Interviewer: The target is a glyoxalase/bleomycin resistance protein/dioxygenase superfamily protein from Halopenitus.

Target sequence: MDVPDVGIDVPEISQVALVVEDLEDAMERYRRILGIEPWDVYYVGPPEQEEATYYGEPTEAAFEIGYAYLGDLEIEIIEPIEGNSVHRDFLDERGEGIHHLACFAFDDVYDVVESFENAGIPVVQSGTWHDTHYLYFDTRDRMNGVYFETLAGGEYDPGPDYVYPSETAAGPTDSE

Starting minibinder: IARSRAARERSKNGEYSGKKPLTEEQAELVRALRKIIKEIDRAGNDPESKELKQKIREMIYEIKNQ

Here is the predicted structure of the unmutated complex.
Amino acid sequence: MDVPDVGIDVPEISQVALVVEDLEDAMERYRRILGIEPWDVYYVGPPEQEEATYYGEPTEAAFEIGYAYLGDLEIEIIEPIEGNSVHRDFLDERGEGIHHLACFAFDDVYDVVESFENAGIPVVQSGTWHDTHYLYFDTRDRMNGVYFETLAGGEYDPGPDYVYPSETAAGPTDSE
Amino acid sequence: IARSRAARERSKNGEYSGKKPLTEEQAELVRALRKIIKEIDRAGNDPESKELKQKIREMIYEIKNQ
Repeated sequence: MDVPDVGIDVPEISQVALVVEDLEDAMERYRRILGIEPWDVYYVGPPEQEEATYYGEPTEAAFEIGYAYLGDLEIEIIEPIEGNSVHRDFLDERGEGIHHLACFAFDDVYDVVESFENAGIPVVQSGTWHDTHYLYFDTRDRMNGVYFETLAGGEYDPGPDYVYPSETAAGPTDSE
Repeated sequence: IARSRAARERSKNGEYSGKKPLTEEQAELVRALRKIIKEIDRAGNDPESKELKQKIREMIYEIKNQ
């Protein structure tokens, strides 16, 4: 397999993301096994999501997403709800698993996009959610089946729909 | 999909710009309704399925804006 030199330096991995069939089931598993909690749960989709594209075509893709943090590393778990997406493709082709790595620390995302495009790896999915402009590159053939993600903007955070586990259920852990 | 590093730091400190979170009861209902949308979407995209999904989206909107 011919592996291109993309010509970028990734200063950090900001996020590891999984795609799953059931978000709460997955958040509970990560909470119980690795102690990863709390999870901020967001809905990403219309109407707050605009200009969402999938291989150059408009999509109404929508997701429920949980976020948790290990220091500066963000763990993202995504349940696709509807519409065409590379996340739905992953579930259909491979089942649940690690979907992408991301870096959100680039100085100029336009230069990153250009570098990937010049290397033959164009953006295959993008969209705008509030002021966040996310982009996915199809790196699967050379990165063990994972996509790569970056974003521009993202200064606005509307706050989560809810936090998992809930406050009522968030008393002493059952590990006792 | 994520937020900038700066926004992530504000979120870790509880500094959100948007609405209050859903109550536990609201969240349970919204999750259930979204699972129904997901099942309809898997079944197809015929006009009847699209209309049903839209009605459910309207129900979710009403719950979130109570």

Designer: Every structure and effect here is a model's prediction, untested by experiment.

Interviewer: What do the binder mutations R5Y and R57I do in the first round?

Designer: Predicted binding is weaker, so the starting design stays. R5, in the first helix, forms salt bridges with the target's E12 and D72, and R57, in the third, with its E82. The uncharged replacements hardly reach those acids. Losing the charge pairs probably hurts, though the mutations can't be judged separately.

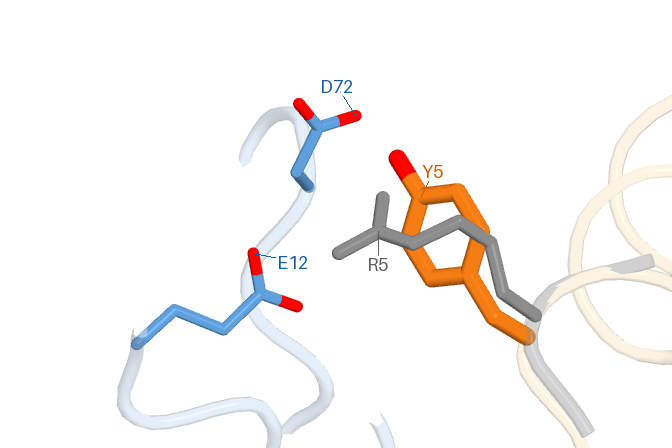
R5Y near the target's E12 and D72, with the old side chain gray, the new one orange and target residues blue. Only one of the repeated predictions is pictured each time, with dashes for its possible hydrogen bonds; the text counts only contacts that most of the models share.

Interviewer: And A6M with K12M, both in the first helix?

Designer: The prediction is about the same, and neither is kept. Position 6 only grazes the target's E155 either way. Methionine gives up K12's hold on the target's Y69, G71 backbone and D72, and the contacts don't explain why that costs so little.

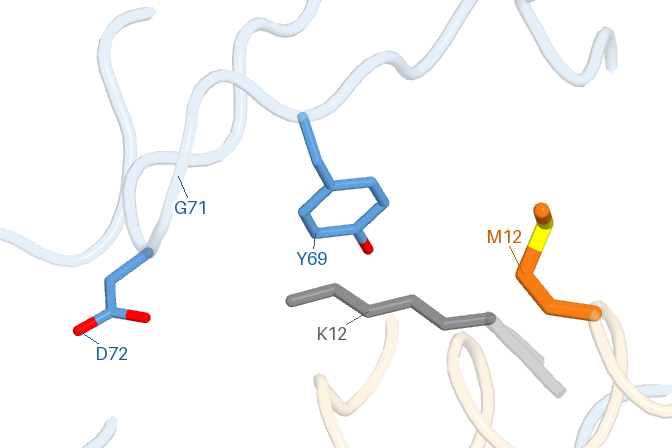
K12M with the target's Y69, G71 and D72.

Interviewer: How about K19Y with R57H?

Designer: Predicted binding is stronger, making this the best design so far. In the loop after the first helix, Y19 trades a backbone hydrogen bond with the target's P158 for packing against its G159 and P160. Aromatic rings often sit well on proline. H57 hydrogen-bonds to the target's E82, replacing the salt bridge. Either mutation could be responsible.

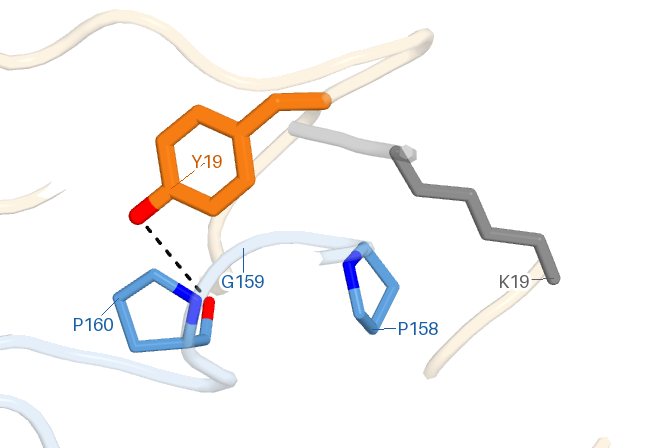
K19Y with the target's P158, G159 and P160.

Interviewer: Building on that, what about R3M and Y16M?

Designer: Predicted binding is essentially unchanged, so both are dropped. In the opening loop, M3 loses arginine's salt bridges to the target's E74 and D157 but still rests on its Y42 and reaches W129. M16, in the loop after the first helix, loses a hydrogen bond to the target's D40 and settles against Y156, D157 and P158. New packing may offset the lost polar contacts.

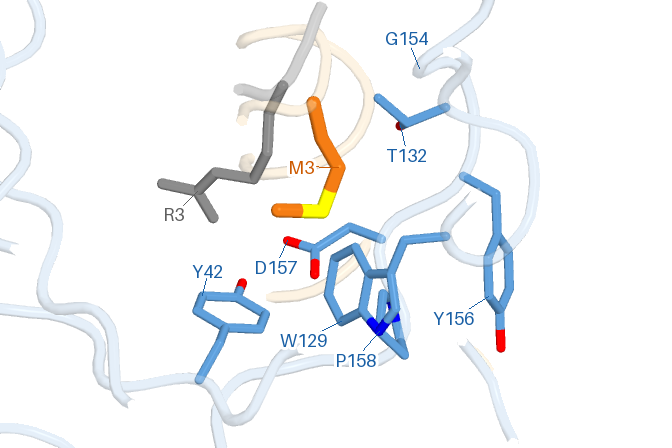
R3M with target residues including Y42, W129 and D157.

Interviewer: What if Y16R is the only mutation?

Designer: The design is about as likely to bind, by the model, and isn't adopted. Tyrosine's hydrogen bond to the target's D40 becomes a salt bridge, while its packing on D157, G159 and P160 disappears. That looks like an even trade.

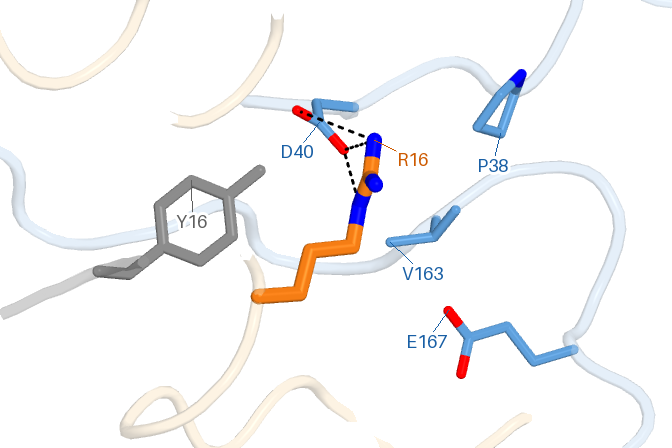
Y16R near the target's P38, D40 and V163, with the old binder laid onto the new pose.

Interviewer: And Y16F together with its neighbor S17R?

Designer: The prediction holds level, so neither carries forward. Without the hydroxyl, F16 cannot hydrogen-bond to the target's D40, but it packs there and on G159 and P160. R17 loses serine's contact with the target's Y156. Neither lost contact seems essential in this design.

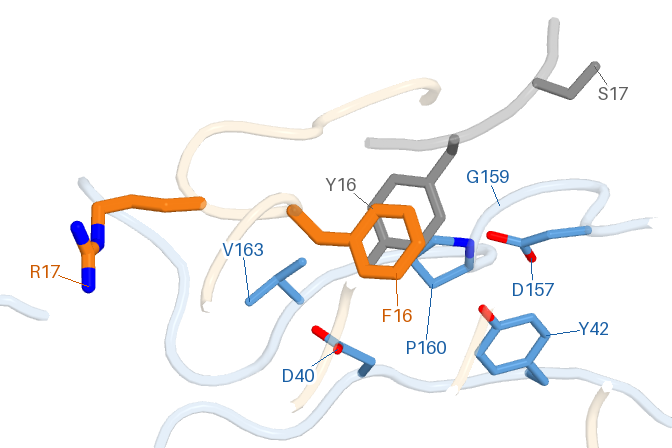
Y16F and S17R near the target's D40, G159 and P160, with the old binder laid onto the new pose.

Interviewer: What comes of P21L and I60V?

Designer: This pair is more likely to bind, by the model, and joins the best design so far. In the loop before the second helix, P21 only brushes the target's P160, whereas leucine packs against it. Position 60, in the third helix, has no lasting target contact either way. The added nonpolar contact is a plausible cause, but valine could act indirectly.

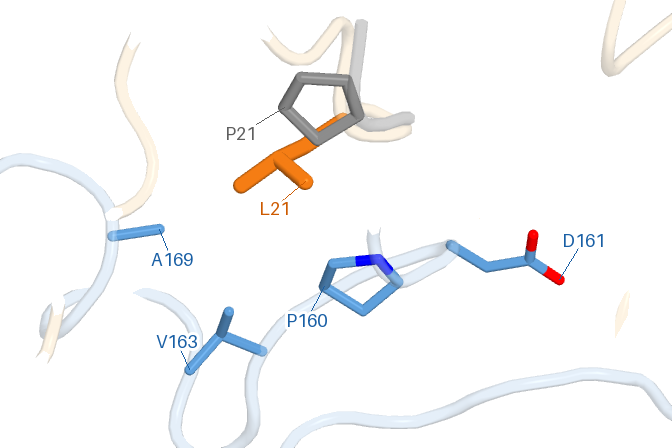
P21L with the target's P160, D161, V163 and A169.

Interviewer: Next door, what does L22K do?

Designer: It weakens predicted binding and is discarded. L22 packs on the target's D161, and their backbones share a hydrogen bond. Lysine might seem a natural partner for aspartate, yet it holds neither contact. Leucine probably helps seat this loop so the backbones can pair.

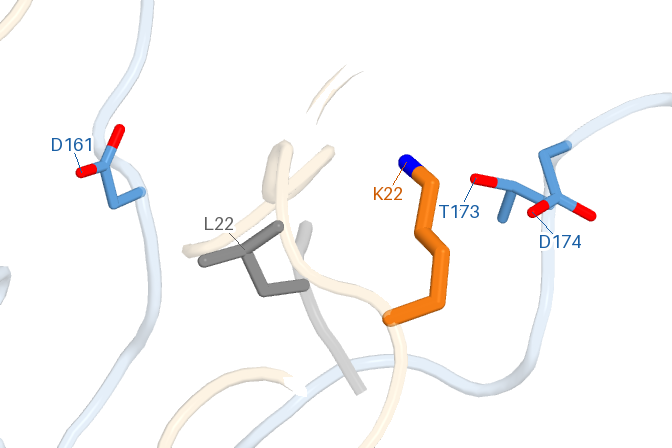
L22K with the target's D161, T173 and D174.

Interviewer: How does R3P fare?

Designer: Predicted binding strengthens, and this becomes the best design so far. Proline gives up arginine's salt bridges to the target's D40 and E74 and its hydrogen bond to Y42, but still packs on Y42 and Y67. The binder's I1 also shifts, gaining the target's Q15 and W129 while losing F63, I65 and E76. Proline may stiffen the opening loop in a shape that fits.

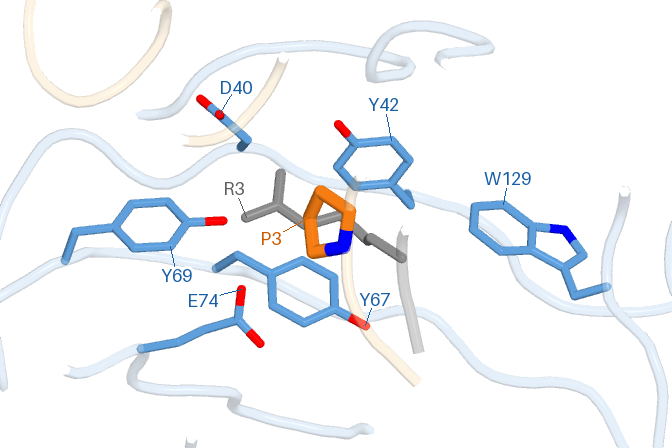
R3P with target residues including D40, Y42, Y67 and E74.

Interviewer: What about S11A with E24D?

Designer: The model sees no real change in binding, so neither stays. In the first helix, A11 loses serine's hydrogen bond to the target's D40 but still lies against Y69. In the second, the shorter D24 preserves the hydrogen bond to the target's S166. Enough of each contact seems to survive.

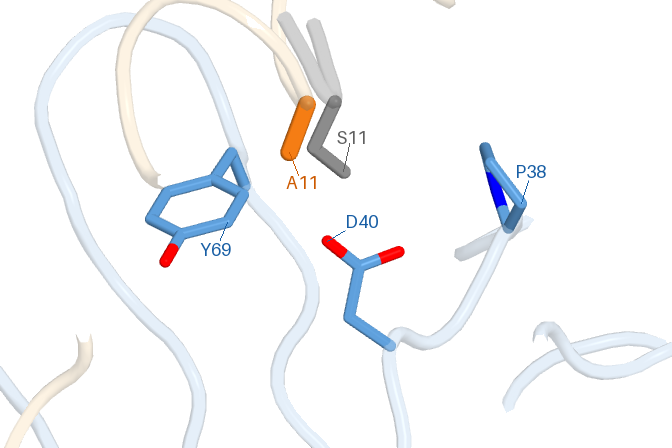
S11A with the target's P38, D40 and Y69.

Interviewer: And L52I, in the third helix?

Designer: It leaves predicted binding about where it was and isn't retained. Neither of these similar hydrophobic side chains makes steady contact with the target.

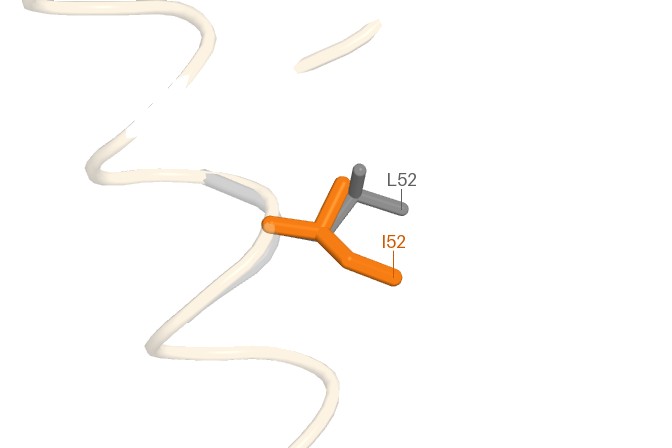
L52I, with no target residue close enough to draw.

Interviewer: What happens with P3Y and K12S?

Designer: The design is less likely to bind, by the model, and is set aside. Y3 leaves the target's Y42 and Y67 for E74 and F104, and the binder's I1 loses the target's Q15 and W129. S12 drops lysine's contacts with the target's Y69, G71 and D72. Since K12M lost those earlier without an evident cost, I suspect position 3, though this round doesn't isolate it.

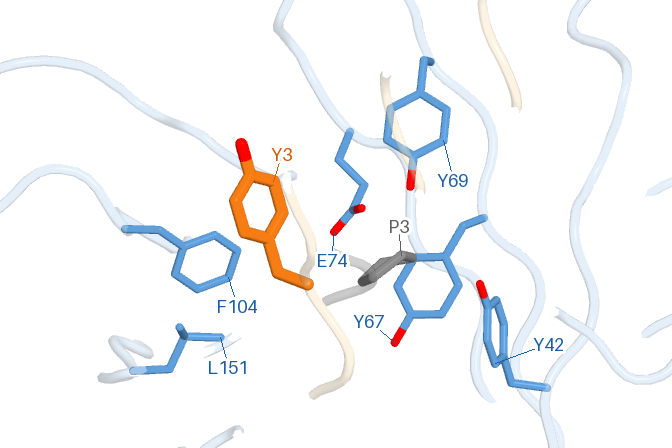
P3Y with target residues including Y42, Y67, E74 and F104.

Interviewer: And I1K with R34K?

Designer: Predicted binding is far weaker, so both are rejected. I1 nestles against the target's V44, W129 and Y134, with its backbone hydrogen-bonded to Q15, Y67 and E149. Lysine abandons all that and lies against F104 and L151. In the second helix, K34 keeps arginine's contacts with the target's Y43 and E64 but loses the salt bridge to D161. A charged side chain probably suits I1's hydrophobic pocket poorly, although both mutations may contribute.

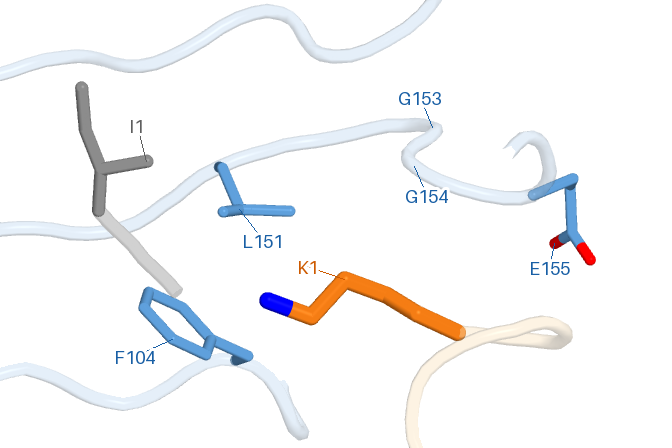
I1K near the target's F104 and L151, with the old binder laid onto the new pose.

Interviewer: What about I1V with S4N, both in the opening loop?

Designer: Predicted binding weakens, and the best design so far stands. Valine keeps isoleucine's partners. Where S4 packs on the target's E155 and D157, asparagine packs on G154 and D157 and hydrogen-bonds to E155's backbone. These contacts don't readily explain the decline, though the smaller valine may fill the pocket less well.

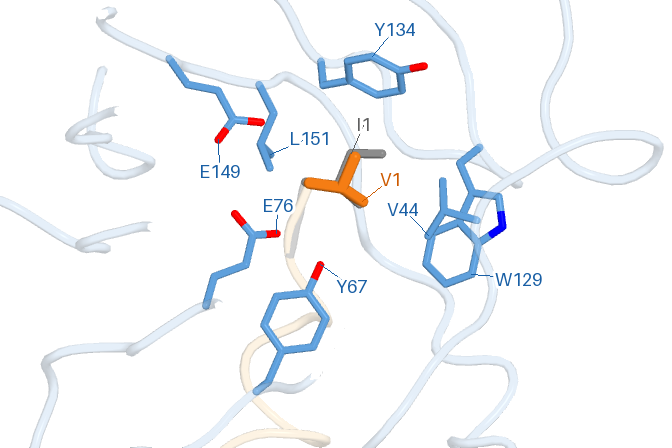
I1V with target residues including V44, Y67, W129 and Y134.

Interviewer: How do Y16H and R42I turn out?

Designer: They make binding less likely, by the model, and aren't kept. H16 retains the target's D40 and V163 but no longer reaches A169. In the second helix, I42 removes a positive charge near the target's R88, which sounds helpful, yet the binder's neighboring D41 loses its salt bridge to R88. Either loss could matter.

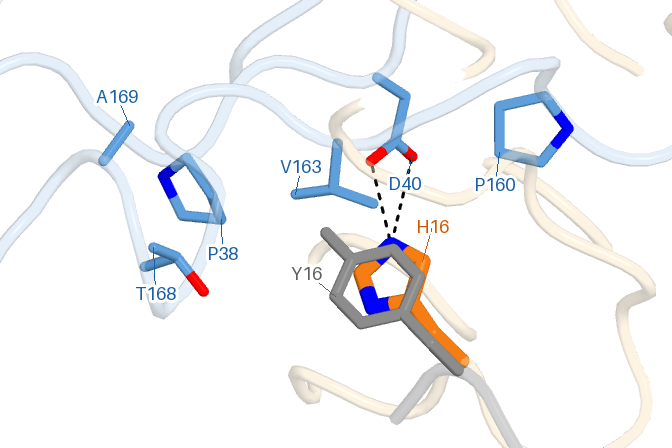
Y16H with target residues including D40, V163 and A169.

Interviewer: What does S49A do?

Designer: Predicted binding is much the same, so serine stays. This third-helix position has no stable target contact with either side chain.

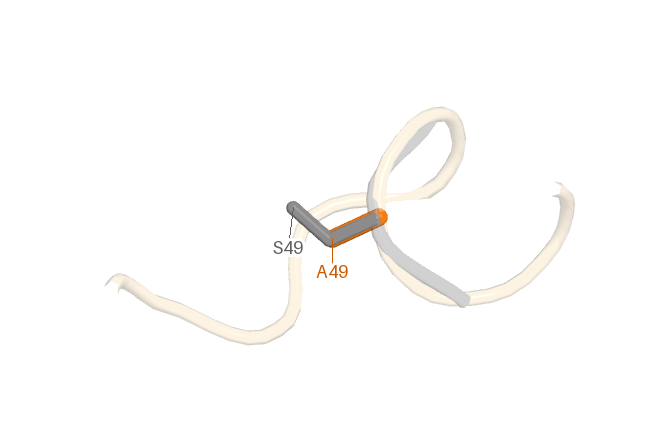
S49A, with no target residue near enough to draw.

Interviewer: And A27K, in the second helix?

Designer: Predicted binding comes out weaker, and alanine remains. Lysine still packs on the target's Y162 and adds a salt bridge to the target's E24. Elsewhere, contacts shift both ways, with the binder's S4 losing the target's D157 and its Y19 losing P160. The longer side chain may disturb the fit, despite the new charge pair.

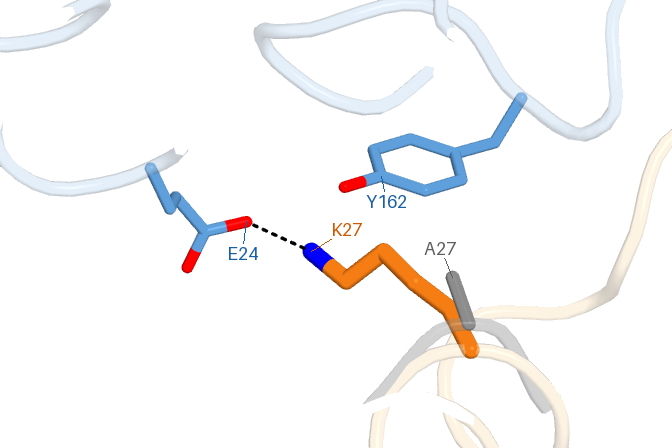
A27K with the target's E24 and Y162.

Interviewer: Which design is best overall?

Designer: The one carrying R3P, K19Y, P21L, R57H and I60V. By the model, it is far more likely to bind than the starting design, and its interface is confidently predicted.

Final sequence: IAPSRAARERSKNGEYSGYKLLTEEQAELVRALRKIIKEIDRAGNDPESKELKQKIHEMVYEIKNQ

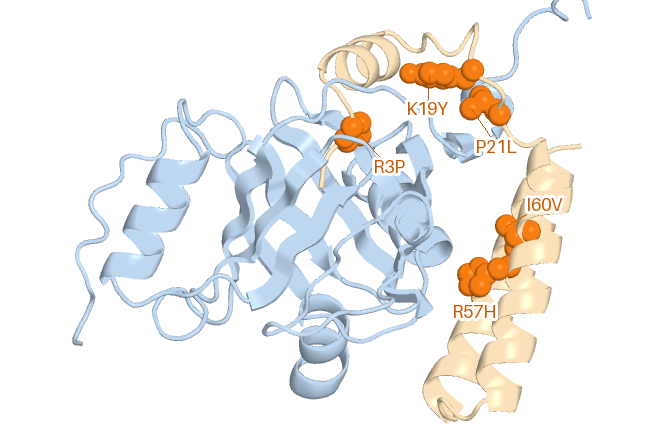
The final complex, with the target pale blue, the binder pale orange and side chains that differ from the start as orange spheres.

Interviewer: So what does this target want from a binder?

Designer: The predictions favor a snug opening loop, with isoleucine at position 1 against the target's V44, W129 and Y134, and proline at 3 against its Y42 and Y67. They also favor aromatic and hydrophobic side chains along the target's D157 to Y162 stretch: the binder's Y19, L21 and L22, followed by a small A27.

The target's acids are met by the binder's R34 at E64 and D161, K35 and K38 at E79, K53 and H57 at E82, and K64 at D161, while the binder's D41 pairs with the target's R88. None of these was changed alone, so their individual worth is uncertain. Binder position 16 tolerates several side chains, and conservative swaps at 49 and 52 make little difference.

The predictions argue against lysine at 22 or 27 and, from paired mutations, against lysine at 1, tyrosine at 3, or stripping the charges from 5 and 57 together. Even on this acidic target, they favor a close fit over simply adding positive charge.